This site on a DUF982 domain-containing protein from the Rhizobium/Agrobacterium group posed a mixed chemical problem: its helices presented tryptophan, methionine and leucine side chains beside arginines, small polar residues and a short loop. A binder had to cover the hydrophobic surface while accommodating the polar groups around it.

Target sequence: MKNVICFPAHRQRIEIKRCAGNLDRLNGEAASRYWREEMRLLAARLSAIGMCEAEVSKQALLFTGAVMEEMQRAYAERAITAE

Starting nanobody (VHH, 118 residues): QVQLVETGGGLVQPGGSLKLSCAASGSIFIFDLNGWYRQAPGKQRELVATMFGGRPIDSEDSVKGRFTISRDNAKNTVYLQMNSLKPEDTAVYYCNAWGSATSSADYWGQGTQVTVSS

Predicted complex (target, then binder):
Amino acid sequence: MKNVICFPAHRQRIEIKRCAGNLDRLNGEAASRYWREEMRLLAARLSAIGMCEAEVSKQALLFTGAVMEEMQRAYAERAITAE
Amino acid sequence: QVQLVETGGGLVQPGGSLKLSCAASGSIFIFDLNGWYRQAPGKQRELVATMFGGRPIDSEDSVKGRFTISRDNAKNTVYLQMNSLKPEDTAVYYCNAWGSATSSADYWGQGTQVTVSS
């Protein structure tokens, strides 16, 4: 199960939506800085529970993919309702 | 180690267009963030376009609607299409890549000069 190690399932969904929302609201430089810090924190949490570098990288890629999917969903929804 | 090389800079008249290329020596897919920065003489480097996982993120007002970032994964290349160029766009343009799976390090190209002048 993707990303269950770090978060309970309902918190994982909450964190994915939070990151997607923040990336959507922030301008490019602020969004870039935000994402770098979020992923640094994720890696630190996974390492602290003993996860090796290869698995940390895998989980980071899975989380990134989930955030991208959520942003695509939110963007499509906003485009329908925006001018 | 991934290396980034920019090409496509040059001299162009105001109102003109240029397309910059940033070729990566390895897979560009592993980067969460790709971006283009520019630095004019005596100014700080500033981000002009960025994308998250292949999707453009809203740009700064100064270039909004004029610059478009895109990516070709098969060629491991990121592009910056610059339209309606103004003299204030004159700068060295750098491409940047960052990925959570790449030891959280930024990768930078050497830069390419863009000059917008009559």

All structures and binding effects described here were computed, and none was measured. Each variant was built on the best design so far, called the reference, and compared with it. Numbering is sequential along each chain, and residues belong to the binder unless labeled as the target's.

## Variant 1

In D32N/L33F/N34M/D106H, three edits fell at the interface. D32 had hydrogen-bonded to target W35, L33 had rested against target S32, W35 and R36, and D106 had formed a salt bridge with target R36. The result was a large loss of predicted affinity. No reliable pose emerged, so the cause remained uncertain, although losing the charge paired with target R36 may have contributed.

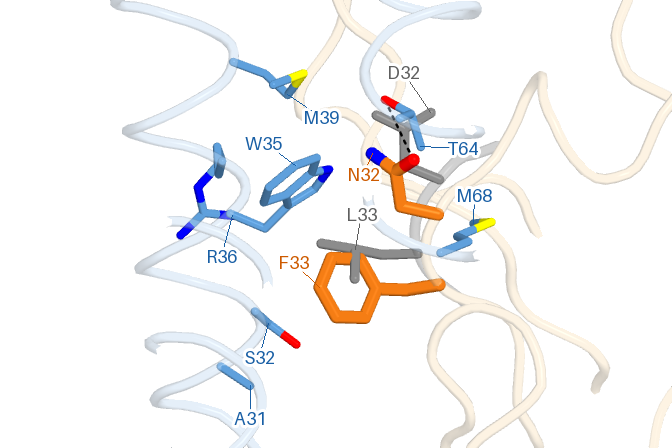
L33F and D32N near target S32, W35, R36 and T64, with old side chains in gray, new ones in orange and target residues in blue. Here and below, any dashes link polar atoms that lie close in one sampled model; only those that persist from model to model count as bonds in the text.

## Variant 2

F52I/T102G changed a CDR2 ring that lay against target L23, W35, T64, V67, M68 and M71, and a CDR3 threonine with no steady contact. With these edits, predicted binding was enhanced, and the variant became the reference. I52 covered a smaller patch, target L23, W35 and M68, while D32 gained a hydrogen bond to target T64 and R55 reached target M68. G102 only grazed target E53. The smaller hydrophobe may have let its neighbors settle better, but neither edit was tested alone.

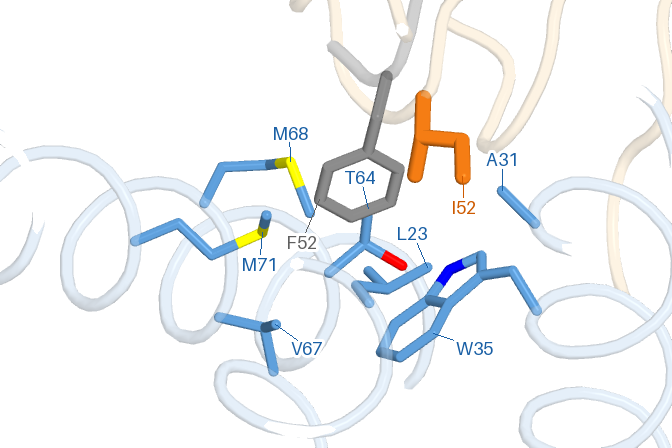
F52I among target L23, W35, V67, M68 and M71.

## Variant 3

N96D/S100Y altered CDR3, where N96 had hydrogen-bonded to target R36 and S100 had brushed target V56, S57 and A60. When the pair was modeled, the complex was essentially unaffected, and the edits were not kept. D96 formed a salt bridge with target R36, and Y100 met target A43 and V56, with a backbone hydrogen bond to target S57. The cost of stripping water from the new groups may have offset these contacts.

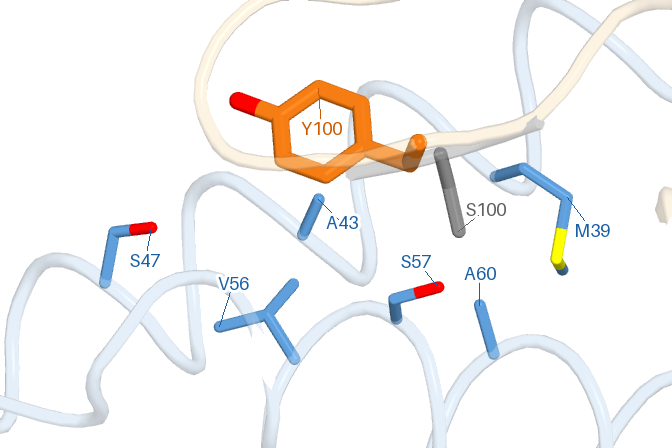
S100Y beside target A43, V56 and S57.

## Variant 4

I30D/I52F put a charge where I30 had grazed target L61 and restored the ring where I52 had met target L23, W35 and M68. Introducing the edits lowered predicted affinity. D30 made no steady contact. F52 regained its broad footprint, while R55 left target M68 to pair with target D24, close to the like charge of target R78. This fit a preference for isoleucine at 52, though I30D could also have been responsible.

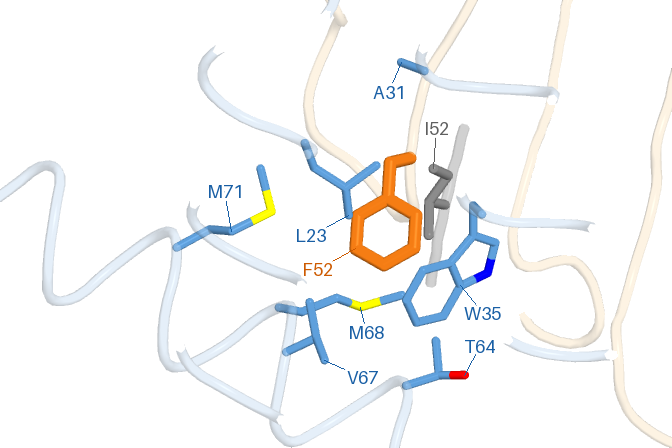
I52F among target L23, W35, V67, M68 and M71.

## Variant 5

Before F29S/R55F/D58G/A101R, R55 had rested on target M68 and D58 had shared a backbone-to-backbone hydrogen bond with target G28, while F29 and A101 made little or no contact. The computed comparison strongly favored the reference. F55 reached target M68 and Q72, but G58 scarcely touched target G28. Glycine can make the same backbone bond, so its flexibility may instead have loosened this stretch of CDR2.

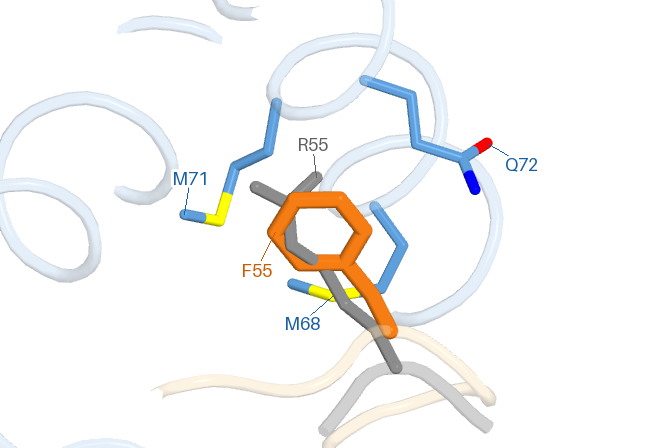
R55F beside target M68, M71 and Q72.

## Variant 6

I52T/R55K changed two residues that touched target M68, with I52 also covering target L23 and W35. Predicted affinity fell sharply, and the binder could not be placed with confidence. Threonine keeps isoleucine's branching but brings a hydroxyl to a hydrophobic patch, a plausible penalty that could not be separated from the effect of R55K.

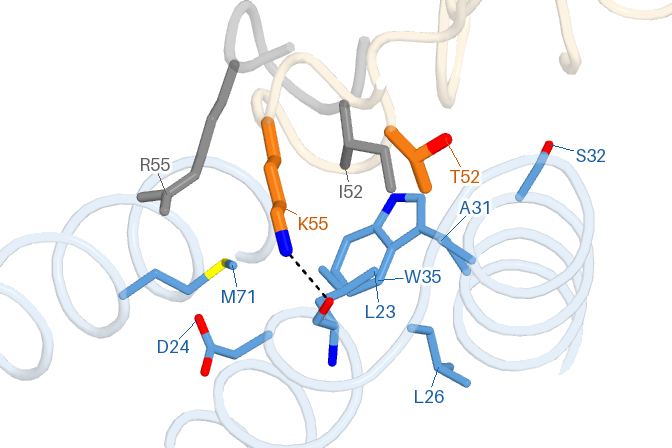
I52T and R55K near target L23, D24, W35 and M71.

## Variant 7

I52L/S100T replaced the isoleucine on target L23, W35 and M68 with its isomer and enlarged the serine near target V56, S57 and A60. In their presence, modeled binding appeared diminished. L52 added target T64, and T100 lay against target M39, A43 and A60. The added contacts did not explain the loss, though leucine's shape may have fit less well.

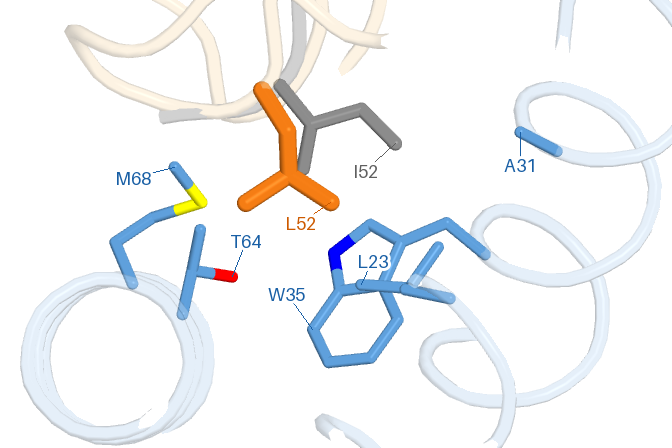
I52L among target L23, W35, T64 and M68.

## Variant 8

D32L/T50S removed an aspartate that touched target L61 and hydrogen-bonded to target T64, and trimmed a threonine that skimmed target G28 and S32. The modeled complex was destabilized. The pose shifted, with L32 against target W35, M68 and M71, S50 out of contact, and L33 parted from target W35 and R36. Trading a directional bond for a hydrophobic contact may have drawn the binder out of register.

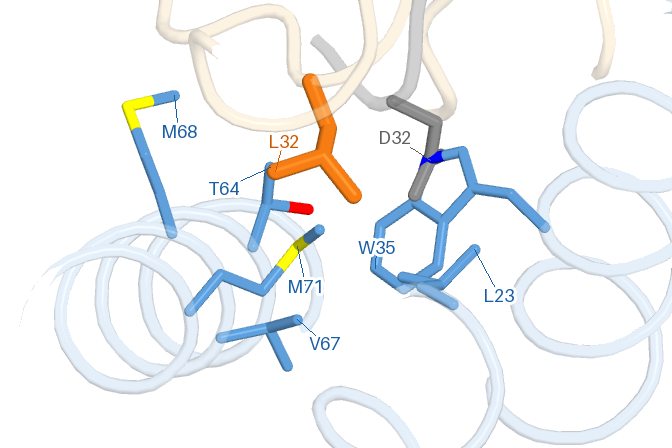
D32L near target W35, T64, M68 and M71, with the old binder laid onto the new pose.

## Variant 9

D32R/L33Q/R55F/A101E affected the D32 bond to target T64, the L33 contacts with target S32, W35 and R36, the R55 contact with target M68, and a peripheral alanine. These edits greatly lowered predicted affinity. R32 lay on target M39, A60 and L61 without the hydrogen bond, while Q33 bonded to target S32 and R36. The new polar contacts apparently failed to compensate for what was removed.

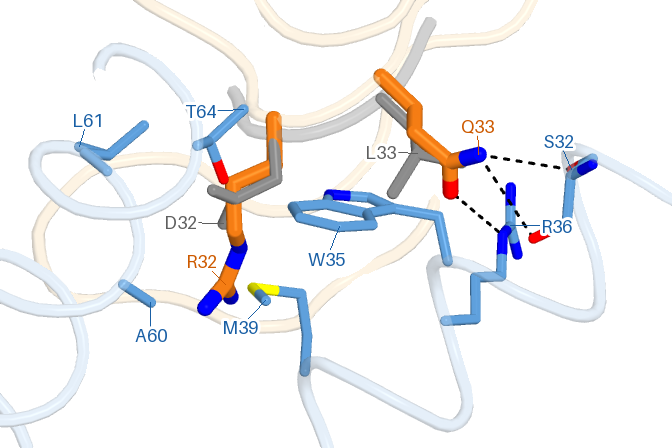
D32R and L33Q near target S32, W35, R36, M39 and L61.

## Variant 10

D32M/R55G/S59L/N96S changed the hydrogen-bond partners of target T64 (D32) and target R36 (N96), the arginine on target M68, and a serine with no steady contact. The reference held a large predicted advantage. Without a dependable pose, the simultaneous loss of several anchoring side chains was only a possible explanation.

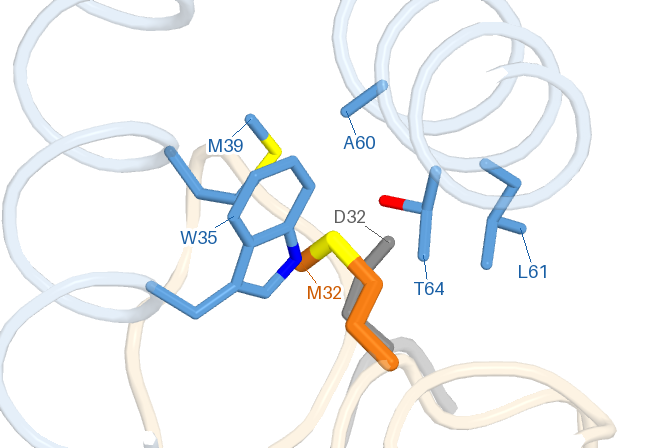
D32M near target W35, M39, L61 and T64.

## Variant 11

W98F/A105R shrank the CDR3 ring lying on target R36 and M39 and added a charge at a position without steady contact. Predicted affinity stayed about level, and the reference was retained. F98 kept both contacts and added target R40, while R105 found no partner. A smaller aromatic ring seemed adequate here.

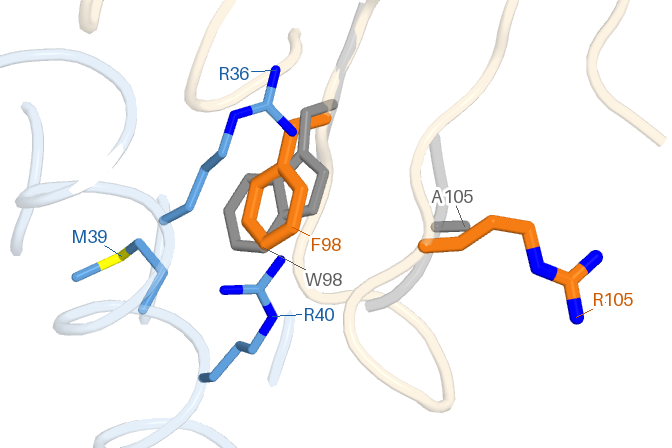
W98F and A105R with target R36, M39 and R40.

## Variant 12

G53E/D58S changed a glycine close to target T64 and M68 and the aspartate whose backbone bonded to target G28. With both edits present, computed binding was greatly diminished. E53 pressed against target T64, while S58 touched target N27 and still bonded to the backbone of target G28. Since that loop remained engaged, the added bulk and charge at 53 were a plausible cause.

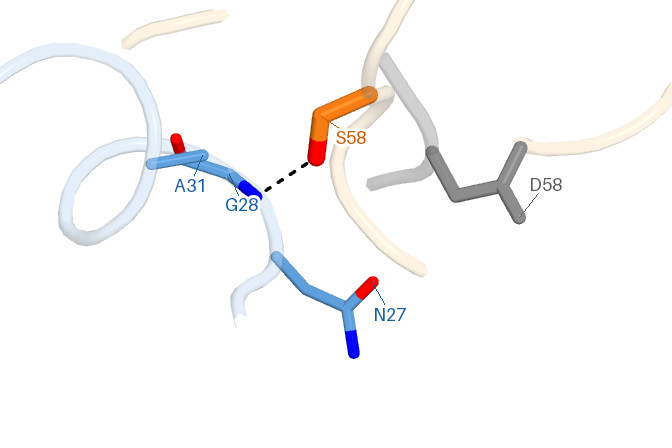
D58S beside target N27, G28 and A31.

## Variant 13

D32I/I52L replaced the aspartate on target L61 and T64 and the isoleucine on target L23, W35 and M68. When this pair was modeled, the complex was destabilized. I32 met target M39, A60 and L61 but could not hydrogen-bond through its side chain, and L33 lost target S32 and W35. Disturbance of CDR1 may have mattered, although L52 had also accompanied the loss in variant 7.

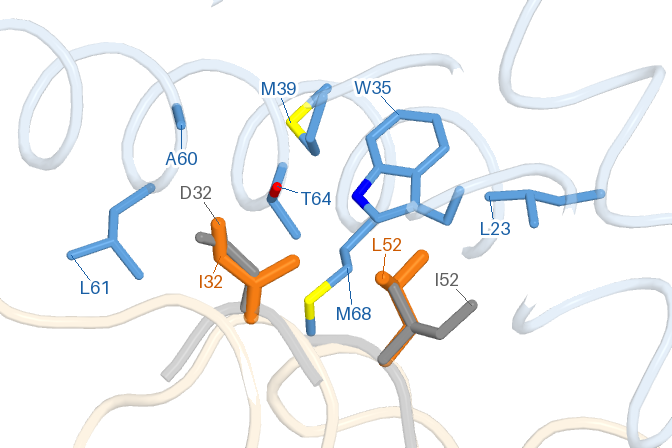
I52L and D32I among target L23, W35, M39, L61 and T64.

## Variant 14

In F31L/D58W, the old F31 had only brushed target L61, and D58 had made the backbone bond to target G28. The edits reduced expected affinity. L31 remained marginal, W58 lay over target N27 and G28 without that bond, and D32 lost its bond to target T64. Surface packing probably substituted poorly for these hydrogen bonds.

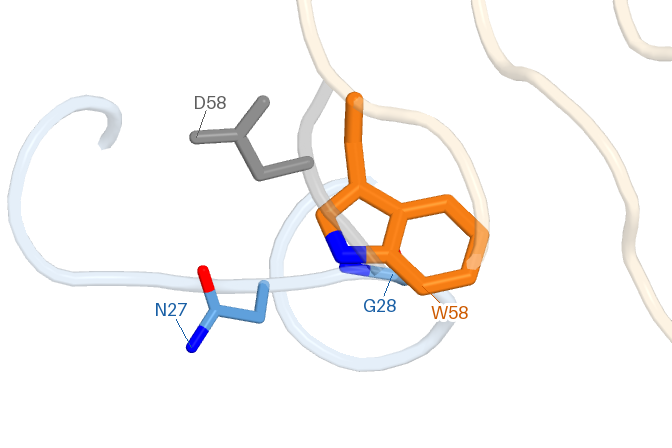
D58W beside target N27 and G28.

## Variant 15

I30L/R55H/S100L/S103P changed the arginine on target M68 and three residues with glancing contacts: I30 with target L61, S100 with target V56, S57 and A60, and S103 with target E53. The predicted advantage went to the variant, which became the reference. L30 now rested on target L61, H55 on target M68 and Q72, and L100 on target S57. P103 made no steady contact but may have stiffened CDR3. Closer packing around an intact center was a likely reason, with no single edit isolated.

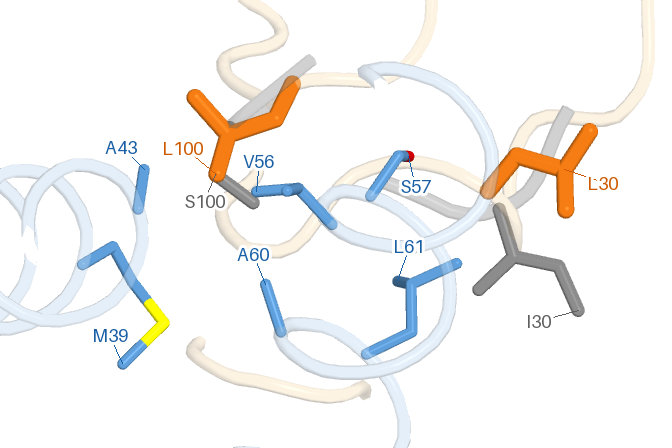
S100L and I30L near target V56, S57, A60 and L61.

## Variant 16

F31W/D32G/L33S/G53I enlarged F31, near target L61, and G53, near target T64 and M68. It also cut back D32, bonded to target T64, and L33, seated on target S32, W35 and R36. A large predicted loss followed. No pose was trustworthy, but stripping central side chains while crowding their neighbors could have spoiled the fit.

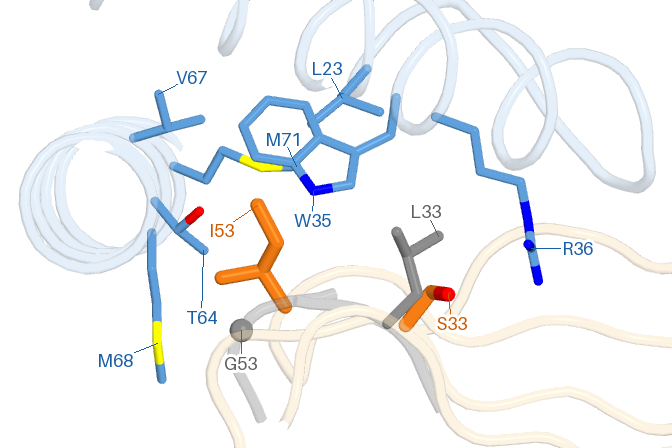
L33S and G53I near target W35, R36, T64 and M68.

## Variant 17

L30F/F31I/D32N/L33K rewrote the CDR1 stretch that ran from target L61 and T64 to target S32, W35 and R36. In its presence, predicted binding was far weaker. The pose was again unresolved. Lysine at 33 would have put a positive charge near target R36, one possible source of the loss.

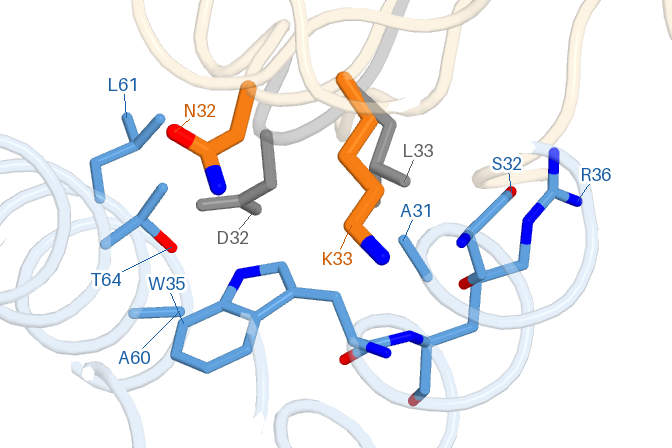
L33K and D32N near target S32, W35, R36 and T64, with the variant laid onto the earlier design's pose.

## Variant 18

Before L33F/H55K/W98F/G99S, L33 had touched target S32, W35 and R36, H55 target M68 and Q72, and W98 target R36 and M39, while G99 had no steady partner. The modeled complex was strongly destabilized. F33 missed target W35, K55 missed target Q72, and D32 and L100 lost their holds on target T64 and S57. Because W98F had been tolerated in variant 11, suspicion fell more on the other edits.

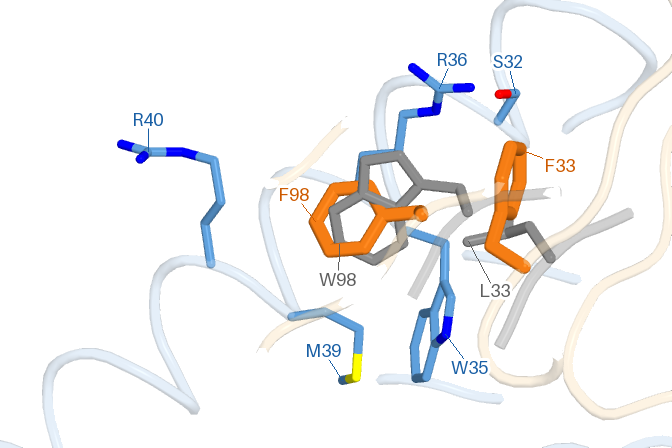
L33F and W98F beside target S32, W35, R36, M39 and R40.

## Variant 19

D32V/T50Y/G53L/L100V changed the partners of target T64 (D32) and target S57 (L100), and enlarged T50, near target G28 and S32, and G53, near target T64 and M68. Introducing it sharply lowered predicted affinity. Y50, L53 and V100 all found packing contacts, but V32 hardly engaged and L33 lost target S32 and W35. The added CDR2 bulk may have wedged CDR1 away.

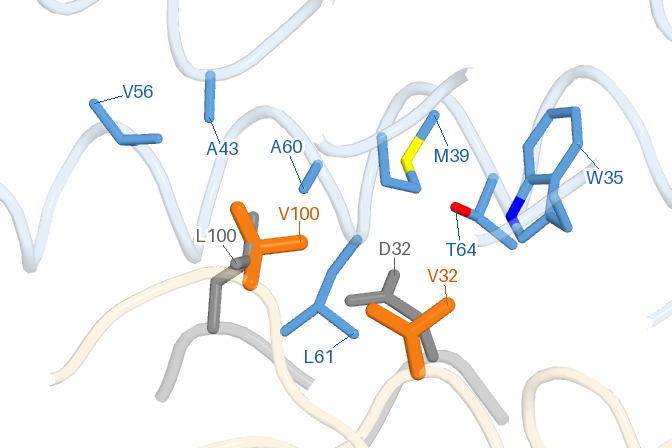
L100V and D32V near target W35, M39, A60, L61 and T64.

## The final design and what the target favored

The best design was variant 15, carrying I30L/F52I/R55H/S100L/T102G/S103P relative to the start. Its predicted binding was far better than that of the starting nanobody, and its interface was modeled with confidence.

Final sequence: QVQLVETGGGLVQPGGSLKLSCAASGSIFLFDLNGWYRQAPGKQRELVATMIGGHPIDSEDSVKGRFTISRDNAKNTVYLQMNSLKPEDTAVYYCNAWGLAGPSADYWGQGTQVTVSS

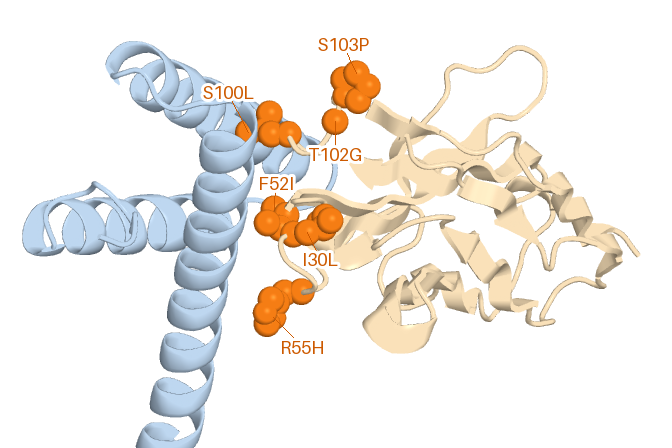
The final complex, with the target in pale blue, the binder in pale orange and side chains that differ from the start as orange spheres.

The predictions favored compact hydrophobes at the center: isoleucine at 52 against target L23, W35 and M68, and leucine at 33 against target S32, W35 and R36. Polar anchors flanked them, with D32 bonding to target T64 and the D58 backbone to target G28. Target R36 was held by Y37, N96 and the D106 carboxylate, beside an aromatic ring at 98, where phenylalanine also seemed acceptable. At the rim, the favored combination had leucines at 30 and 100 and histidine at 55.

The predictions argued against replacing D32, L33 or D58, enlarging G53, or moving away from isoleucine at 52. Every variant that did so fared worse, although each carried other edits too. Extra contacts alone were a poor guide, and the models preferred modest packing at the rim that left the central hydrophobes and hydrogen bonds in place.